Engineer: What surface does the binder cover? The target is serotonin N-acetyltransferase from Asteroidea, the starfish, and the binder is an 82-residue minibinder.

Target: MENMASPDVCIRKVTEQEVHDAWLIGSLSFPSDETASEERCKFRQREAPDLFWGYYESGKLISITHGTRTLKNELTHESMYTNDPEGTVVCVHSLCTHPEHRGKGVATALMKHLIQHVRDNLVNVTKICLLCHDFLVAFYESVGFQCLGLSQVTFGQMPWYNMVCNIQTDK

Starting binder: NDDDFIDLSDEEIEAAAKELLDKLEDDFLEYNRNEELIEFGWFMREKYVKDGKLFSLEFRRKAQKIFDRVFDEYYEKYKAEQ

Here is the predicted structure of the unmutated complex.
Amino acid sequence: MENMASPDVCIRKVTEQEVHDAWLIGSLSFPSDETASEERCKFRQREAPDLFWGYYESGKLISITHGTRTLKNELTHESMYTNDPEGTVVCVHSLCTHPEHRGKGVATALMKHLIQHVRDNLVNVTKICLLCHDFLVAFYESVGFQCLGLSQVTFGQMPWYNMVCNIQTDK
Amino acid sequence: NDDDFIDLSDEEIEAAAKELLDKLEDDFLEYNRNEELIEFGWFMREKYVKDGKLFSLEFRRKAQKIFDRVFDEYYEKYKAEQ
């Protein structure tokens, strides 16, 4: 048994100055036709900073998530490109971990953090939605999402499944 | 529609799981099963899916059960070697 103390882990909001690094992690993680551009990352950090989070290990950014809010009752193609600060639905558009750090609980910790942040701090949000490929459904179920079936959204070459995590914020 | 879905035997799924997990070697015990399932999904799609075929719900449930069992066997093997 190894005894380790690791006070070096920090989950915090990604700053404007760090967006380039965040974009690079995304570019390593998805096929090019599924990757958010750096301009899209800049948009999301600027317009939805409460939904743009990084996992830092010893000060190094190794995993990111970002998204937007919508007044629609579901994630749509448009939600990838717009943000409504009064949105009642959070749409997560990216969750990715640097290749050298995958498989070790980092993505799990970051997604659980985002869910808790939304529950605690984003009033009027009733659910978190995301799209994932068929083989990722079980992962998102393990962190509290339910699969609603095949999405009508098209993006890239592969089909997407609608995933939802319901949030009860009042009463 | 059978033509739109992946059709792999249990043996093929198990072999794919072992192929992926063999690559993790020395730091296997640092890996999380549910997260490594993500990598398994990408691995199977890259290896076996040529034309945008889908993983049916039935296939995904079967593949996950096989992967989880193989992962746990590997985990116990590496744990015993420590």

Analyst: It covers the target's Arg102–Gly105 loop, the helix beginning just after it, a largely hydrophobic helix from Asp134 to Ser142, and nearby Met158 and Pro159. All structures and outcomes here come from computation, not measurement.

Engineer: The first design is p.Glu36Ser/p.Phe55Asn. Binder Glu36 grazes target Gly103, while Phe55 rests on target Asp134 and Phe135 and has a backbone hydrogen bond to Asp134. How does it stack up against the start?

Analyst: Far behind in predicted binding, with no reliable pose. Losing the aromatic ring may matter, but the mutations can't be separated. The start remains the baseline.

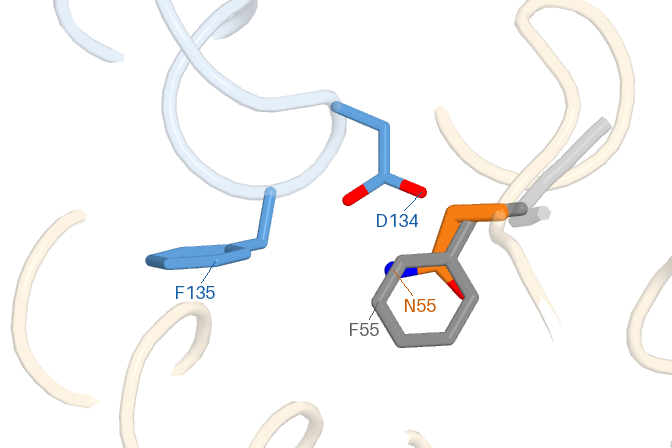
The p.Phe55Asn site with target Asp134 and Phe135; close-ups show the old side chain gray, the new one orange and target residues blue. Dashes in these pictures mark polar contacts in a single prediction; the text follows the consensus of the predictions, so the two can differ.

Engineer: Binder Arg60 lies against target Asp134 and hydrogen-bonds to its backbone. With p.Arg60Lys as the only difference, would binding stay the same?

Analyst: No, it is predicted to drop sharply, and the binder can't be placed confidently. Lysine keeps the charge but may not reproduce arginine's hydrogen-bond geometry.

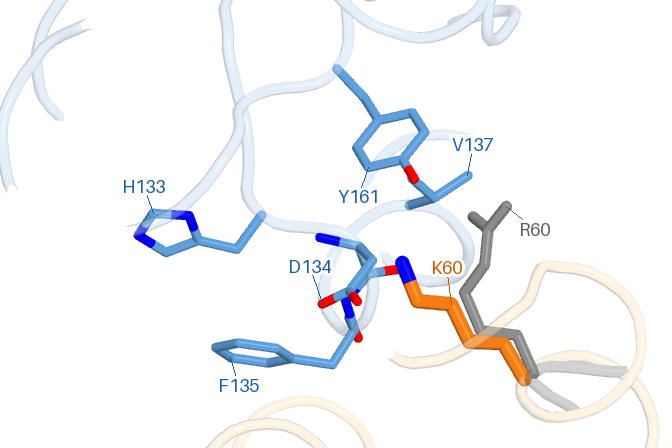
The p.Arg60Lys variant overlaid on the earlier pose, with target Asp134, Phe135 and Val137.

Engineer: Take p.Glu35Gln/p.Phe55His. Binder Glu35 hydrogen-bonds to the target backbone from Lys104 to Thr108, and Phe55 sits on target Asp134 and Phe135. Does this retain, exceed or fall short of baseline binding?

Analyst: It falls far short in the prediction, without a dependable pose. Either the lost charge or the more polar ring could be responsible.

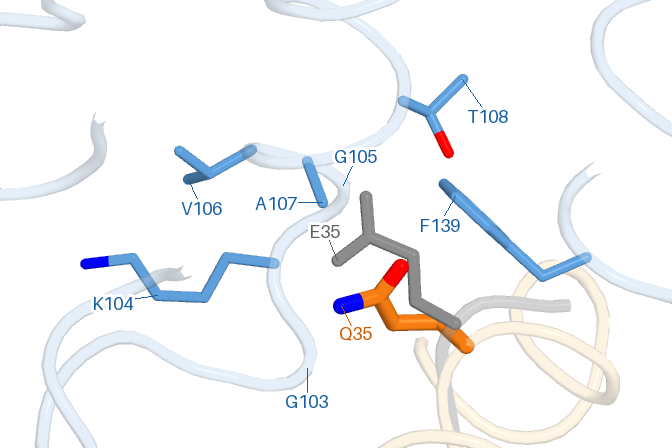
The p.Glu35Gln site with target Gly103 through Thr108.

Engineer: Binder Glu30, in a loop, forms a salt bridge with target Lys104. Is binding better after p.Glu30Ser, or not?

Analyst: Better, as modelled, and this becomes the baseline. Ser30 hydrogen-bonds to that lysine, binder Leu37 reaches target Ala138, and Glu35 trades packing on target Phe139 for Thr108. Binder Asp27 also pairs with the lysine at the start, so another acid may be unnecessary.

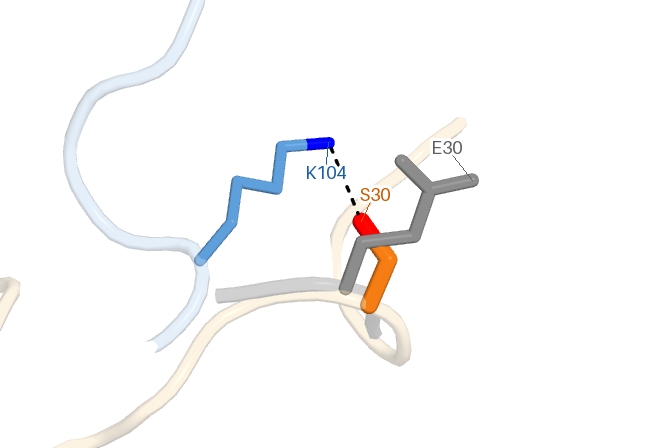
The p.Glu30Ser site with target Lys104.

Engineer: Binder Arg45 has a salt bridge to target Asp134 and leans on Phe135 and Met158. Imagine a version differing only by p.Arg45Tyr. How would its affinity compare?

Analyst: Predicted affinity is lower. Tyr45 touches only target Met158, so the ring apparently fails to repay the lost salt bridge in this setting. The baseline stands.

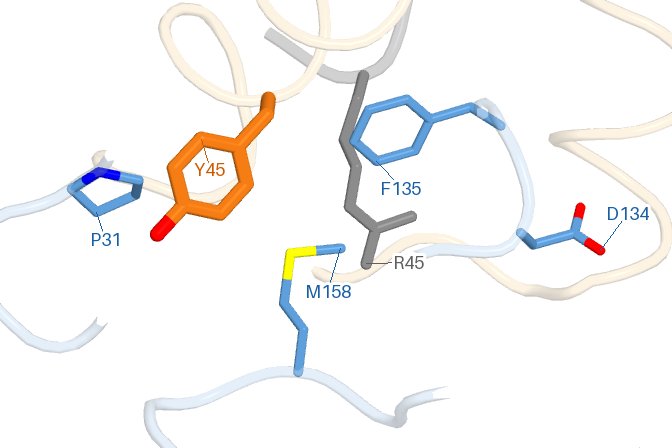
The p.Arg45Tyr site with target Asp134, Phe135 and Met158.

Engineer: Binder Asn34 contacts target Ser142, and Glu39 contacts target Arg102. Where does p.Asn34Ile/p.Glu39Arg stand against the baseline?

Analyst: Far behind by prediction, with no trustworthy placement. Arg39 might repel target Arg102, and isoleucine can't hydrogen-bond to a serine through its side chain, but neither effect is isolated.

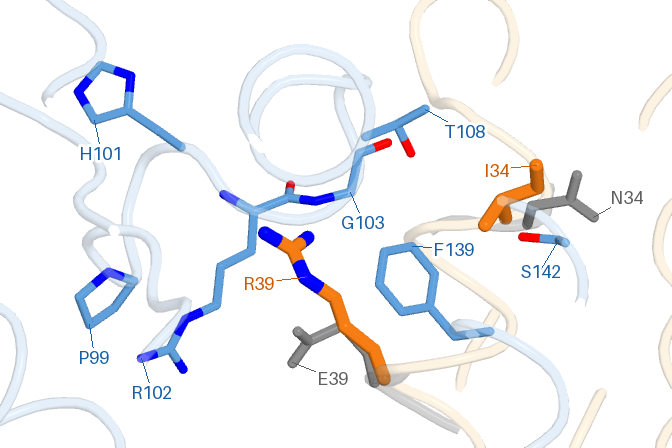
The p.Asn34Ile/p.Glu39Arg variant overlaid on the earlier pose, with target Arg102 and Ser142.

Engineer: Binder Ile38 nestles against target Leu136 and Phe139. Would p.Ile38Gln leave binding unchanged?

Analyst: No, computed binding falls steeply. Gln38 keeps target Leu136 but loses Phe139, and binder Leu37 leaves target Ala138. A polar amide probably suits this greasy patch poorly.

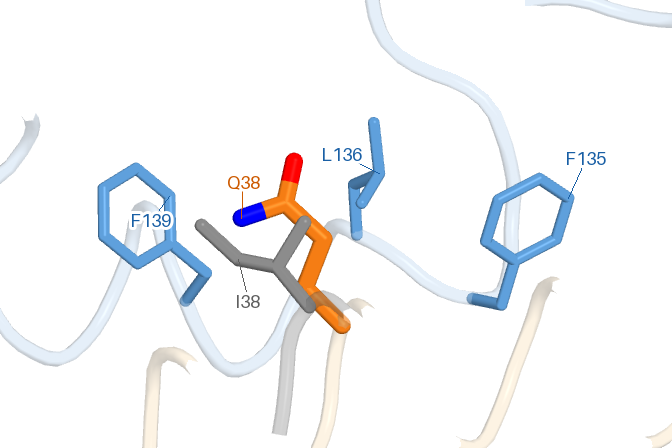
The p.Ile38Gln site with target Phe135, Leu136 and Phe139.

Engineer: Binder Tyr31 lies over target Gly103 and Lys104. Does p.Tyr31Glu keep, exceed or miss the baseline's binding?

Analyst: It is predicted to miss by a wide margin, and no pose is convincing. The ring's broad cover of the target loop seems worth more than a possible charge pair.

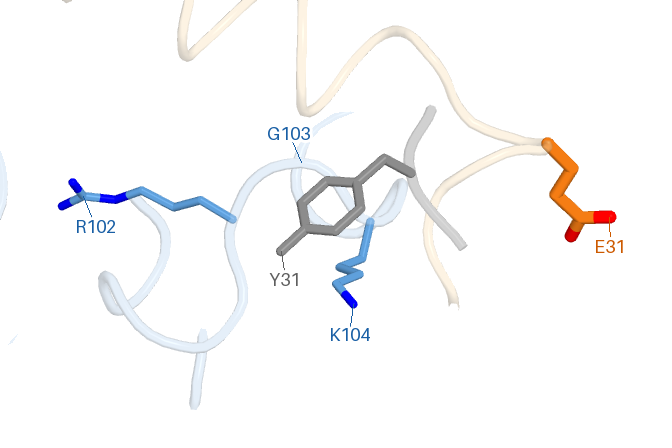
The p.Tyr31Glu variant overlaid on the earlier pose, with target Arg102, Gly103 and Lys104.

Engineer: Binder Glu36 only brushes target Gly103. Does p.Glu36His improve binding, or not?

Analyst: Not. The prediction is much worse, with the pose uncertain. So faint a contact doesn't explain that, though both designs replacing this acid fare badly.

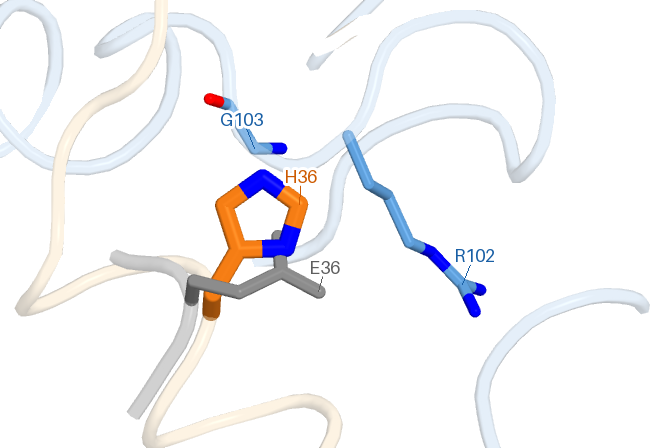
The p.Glu36His site with target Arg102 and Gly103.

Engineer: Picture p.Glu35Gln by itself. Binder Glu35 hydrogen-bonds to the target's Lys104–Thr108 backbone and to the Thr108 side chain. How would affinity compare?

Analyst: Expected affinity is far lower, and no credible pose emerges. Backbone NH groups at a helix's start favor an anion, and a neutral amide probably can't substitute. The baseline still carries only p.Glu30Ser.

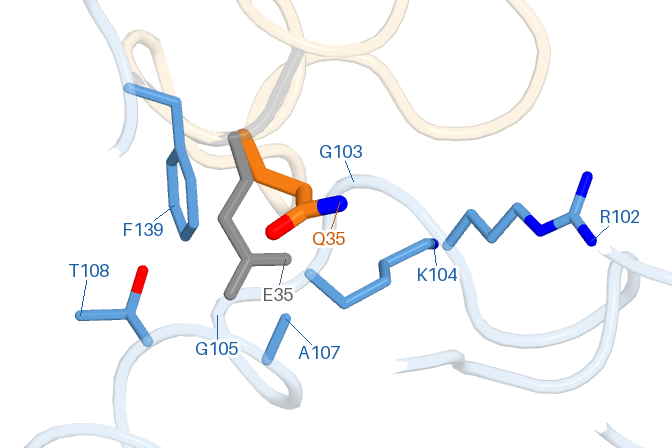
The p.Glu35Gln variant overlaid on the earlier pose, with target Gly103, Lys104, Gly105, Ala107 and Thr108.

Engineer: Binder Arg60 touches target Val137 as well as Asp134, whose backbone it hydrogen-bonds. How does p.Arg60Met stack up?

Analyst: Ahead in predicted binding, making it the new baseline. Met60 lies on target Asp134 and Phe135, and binder Leu57 gains target Asp134, Val137 and Tyr161. Binder Arg45 loses its salt bridge, Phe55 its backbone hydrogen bond, and Trp42 its contact with target Met158. Nonpolar packing seems to outweigh those losses, an option charged lysine offers less readily.

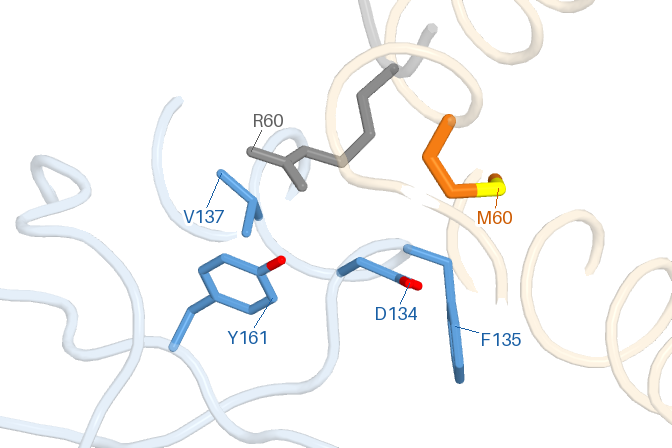
The p.Arg60Met site with target Asp134, Phe135, Val137 and Tyr161.

Engineer: Binder Trp42 spans target Pro31 and Phe135. If p.Trp42Met were the sole change, would binding hold steady?

Analyst: No, it decreases in the model. Met42 keeps only target Phe135, and binder Leu57 loses target Asp134. The smaller side chain likely leaves a gap in this background.

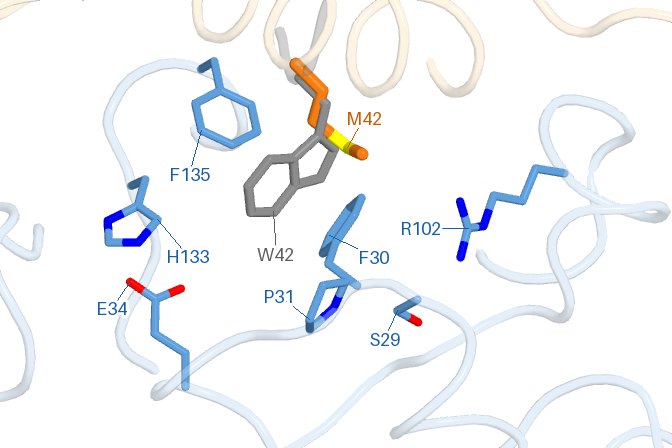
The p.Trp42Met site with target Pro31 and Phe135.

Engineer: Binder Arg45 now just rests on target Phe135 and Met158. Does p.Arg45Leu match, exceed or fall below the baseline?

Analyst: It roughly matches the predicted binding and isn't carried forward. Leu45 keeps both contacts, though binder Leu57 loses target Asp134. With the salt bridge already gone, the charge appears dispensable.

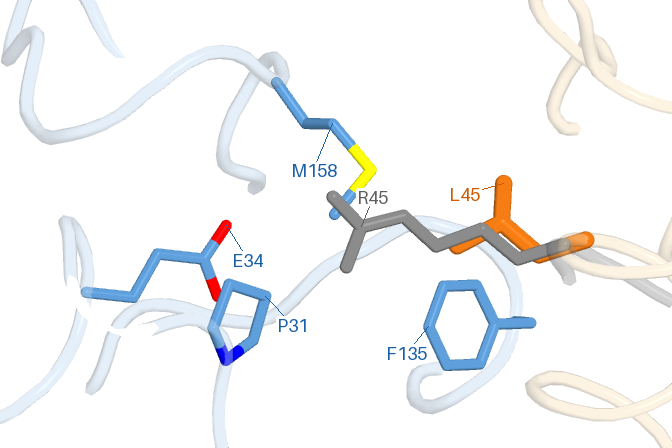
The p.Arg45Leu site with target Phe135 and Met158.

Engineer: Consider p.Leu37Met/p.Arg45Tyr. Binder Leu37 skims target Phe135 and Ala138, and Arg45 sits on target Phe135 and Met158. Is binding better?

Analyst: Better, yes, by prediction, and both mutations enter the baseline. Met37 only grazes target Phe135. Tyr45 keeps arginine's contacts and adds packing and a hydrogen bond with target Asp134, while binder Trp42 regains target Met158. Unlike before, tyrosine has no salt bridge to displace, which may explain the reversal, but Met37 could also contribute.

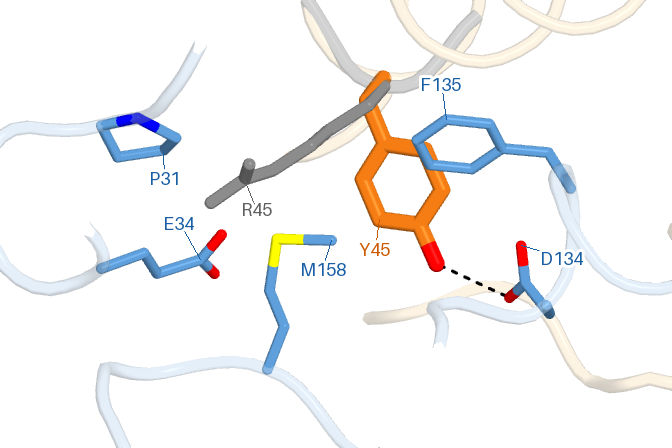
The p.Arg45Tyr site with target Asp134, Phe135 and Met158.

Engineer: Binder Leu20, in the first helix, has no consistent target contact. What would p.Leu20Phe do to affinity?

Analyst: Computed affinity is comparable, so the baseline stays. Binder Glu35 and Glu36 gain contacts with target Gly103, but Phe20 stays off the interface, which probably explains the indifference.

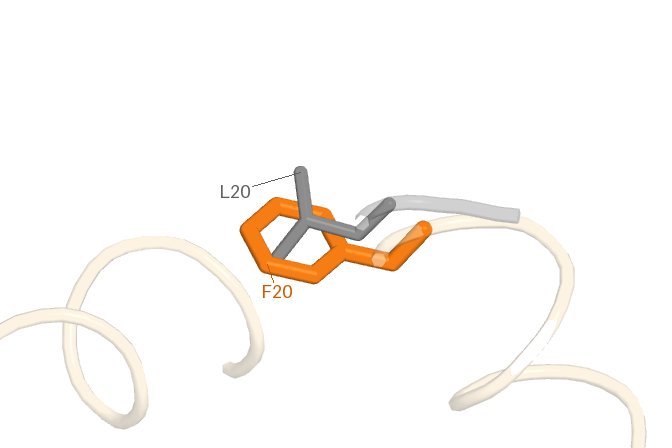
The p.Leu20Phe site, with no target residue near enough to draw.

Engineer: In p.Ile38Val/p.Trp42Met, binder Ile38 starts against target Leu136 and Phe139, and Trp42 against target Pro31, His133, Phe135 and Met158. How does it stack up?

Analyst: Ahead, as predicted, and both are kept. Val38 adds target Phe135 to isoleucine's contacts, while Met42 touches Phe135 alone. Binder Gln64 leaves target Ala138 and hydrogen-bonds to the Phe135 backbone, and Glu35 bonds to the target Gly103 backbone. The smaller pair may let the helix settle differently. Met42 alone hurts on an earlier baseline and Val38 is untested alone, so neither gets sole credit.

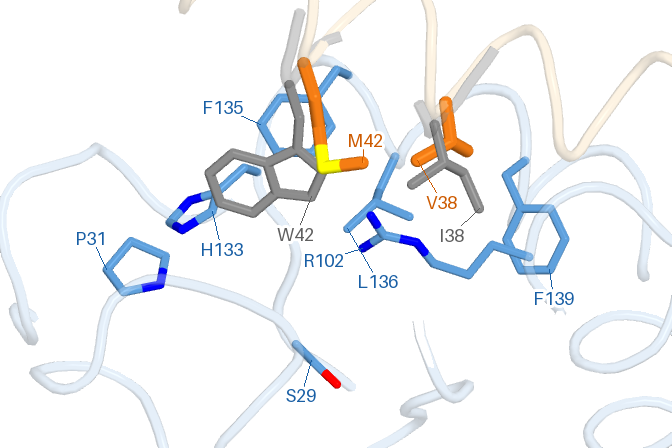
The p.Ile38Val/p.Trp42Met sites with target Pro31, His133, Phe135, Leu136 and Phe139.

Engineer: Which design is best overall?

Analyst: That one, p.Glu30Ser/p.Leu37Met/p.Ile38Val/p.Trp42Met/p.Arg45Tyr/p.Arg60Met. Its predicted binding is far better than the start's, and its modelled interface is confident.

Final binder: NDDDFIDLSDEEIEAAAKELLDKLEDDFLSYNRNEEMVEFGMFMYEKYVKDGKLFSLEFMRKAQKIFDRVFDEYYEKYKAEQ

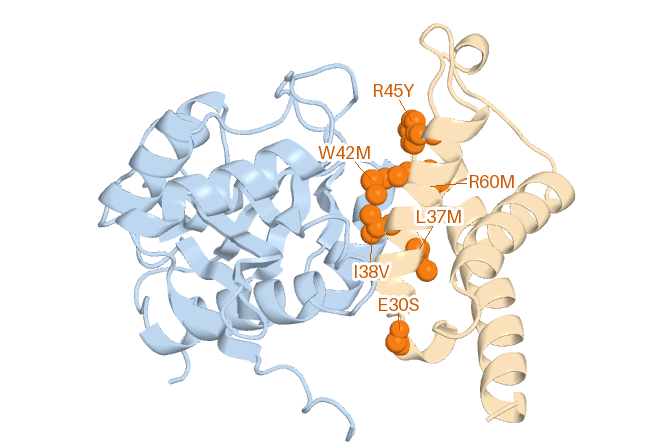
The final complex, target pale blue and binder pale orange, with side chains differing from the start as orange spheres.

Engineer: What does this target want from a binder?

Analyst: At the target's loop and adjoining helix start, the predictions favor binder Glu35 as a charged anchor, an aromatic ring at 31, and serine at 30 alongside Asp27. Binder Glu39 and Arg61 form salt bridges with target Arg102 and Glu141, though neither is tested alone.

Around target Phe135, they favor nonpolar packing: Val38 together with Met42, plus Met60 and Leu57. Binder Tyr45 suits target Asp134 in the background containing Met60 and Met37.

They disfavor neutralizing binder Glu35, replacing Glu36, or placing glutamate at 31, glutamine at 38 or lysine at 60. Polar replacements for Phe55 and the Ile34/Arg39 pair also look risky, on evidence from double mutants only. Choices at 42 and 45 appear to depend on their neighbors, so they are best judged in combination.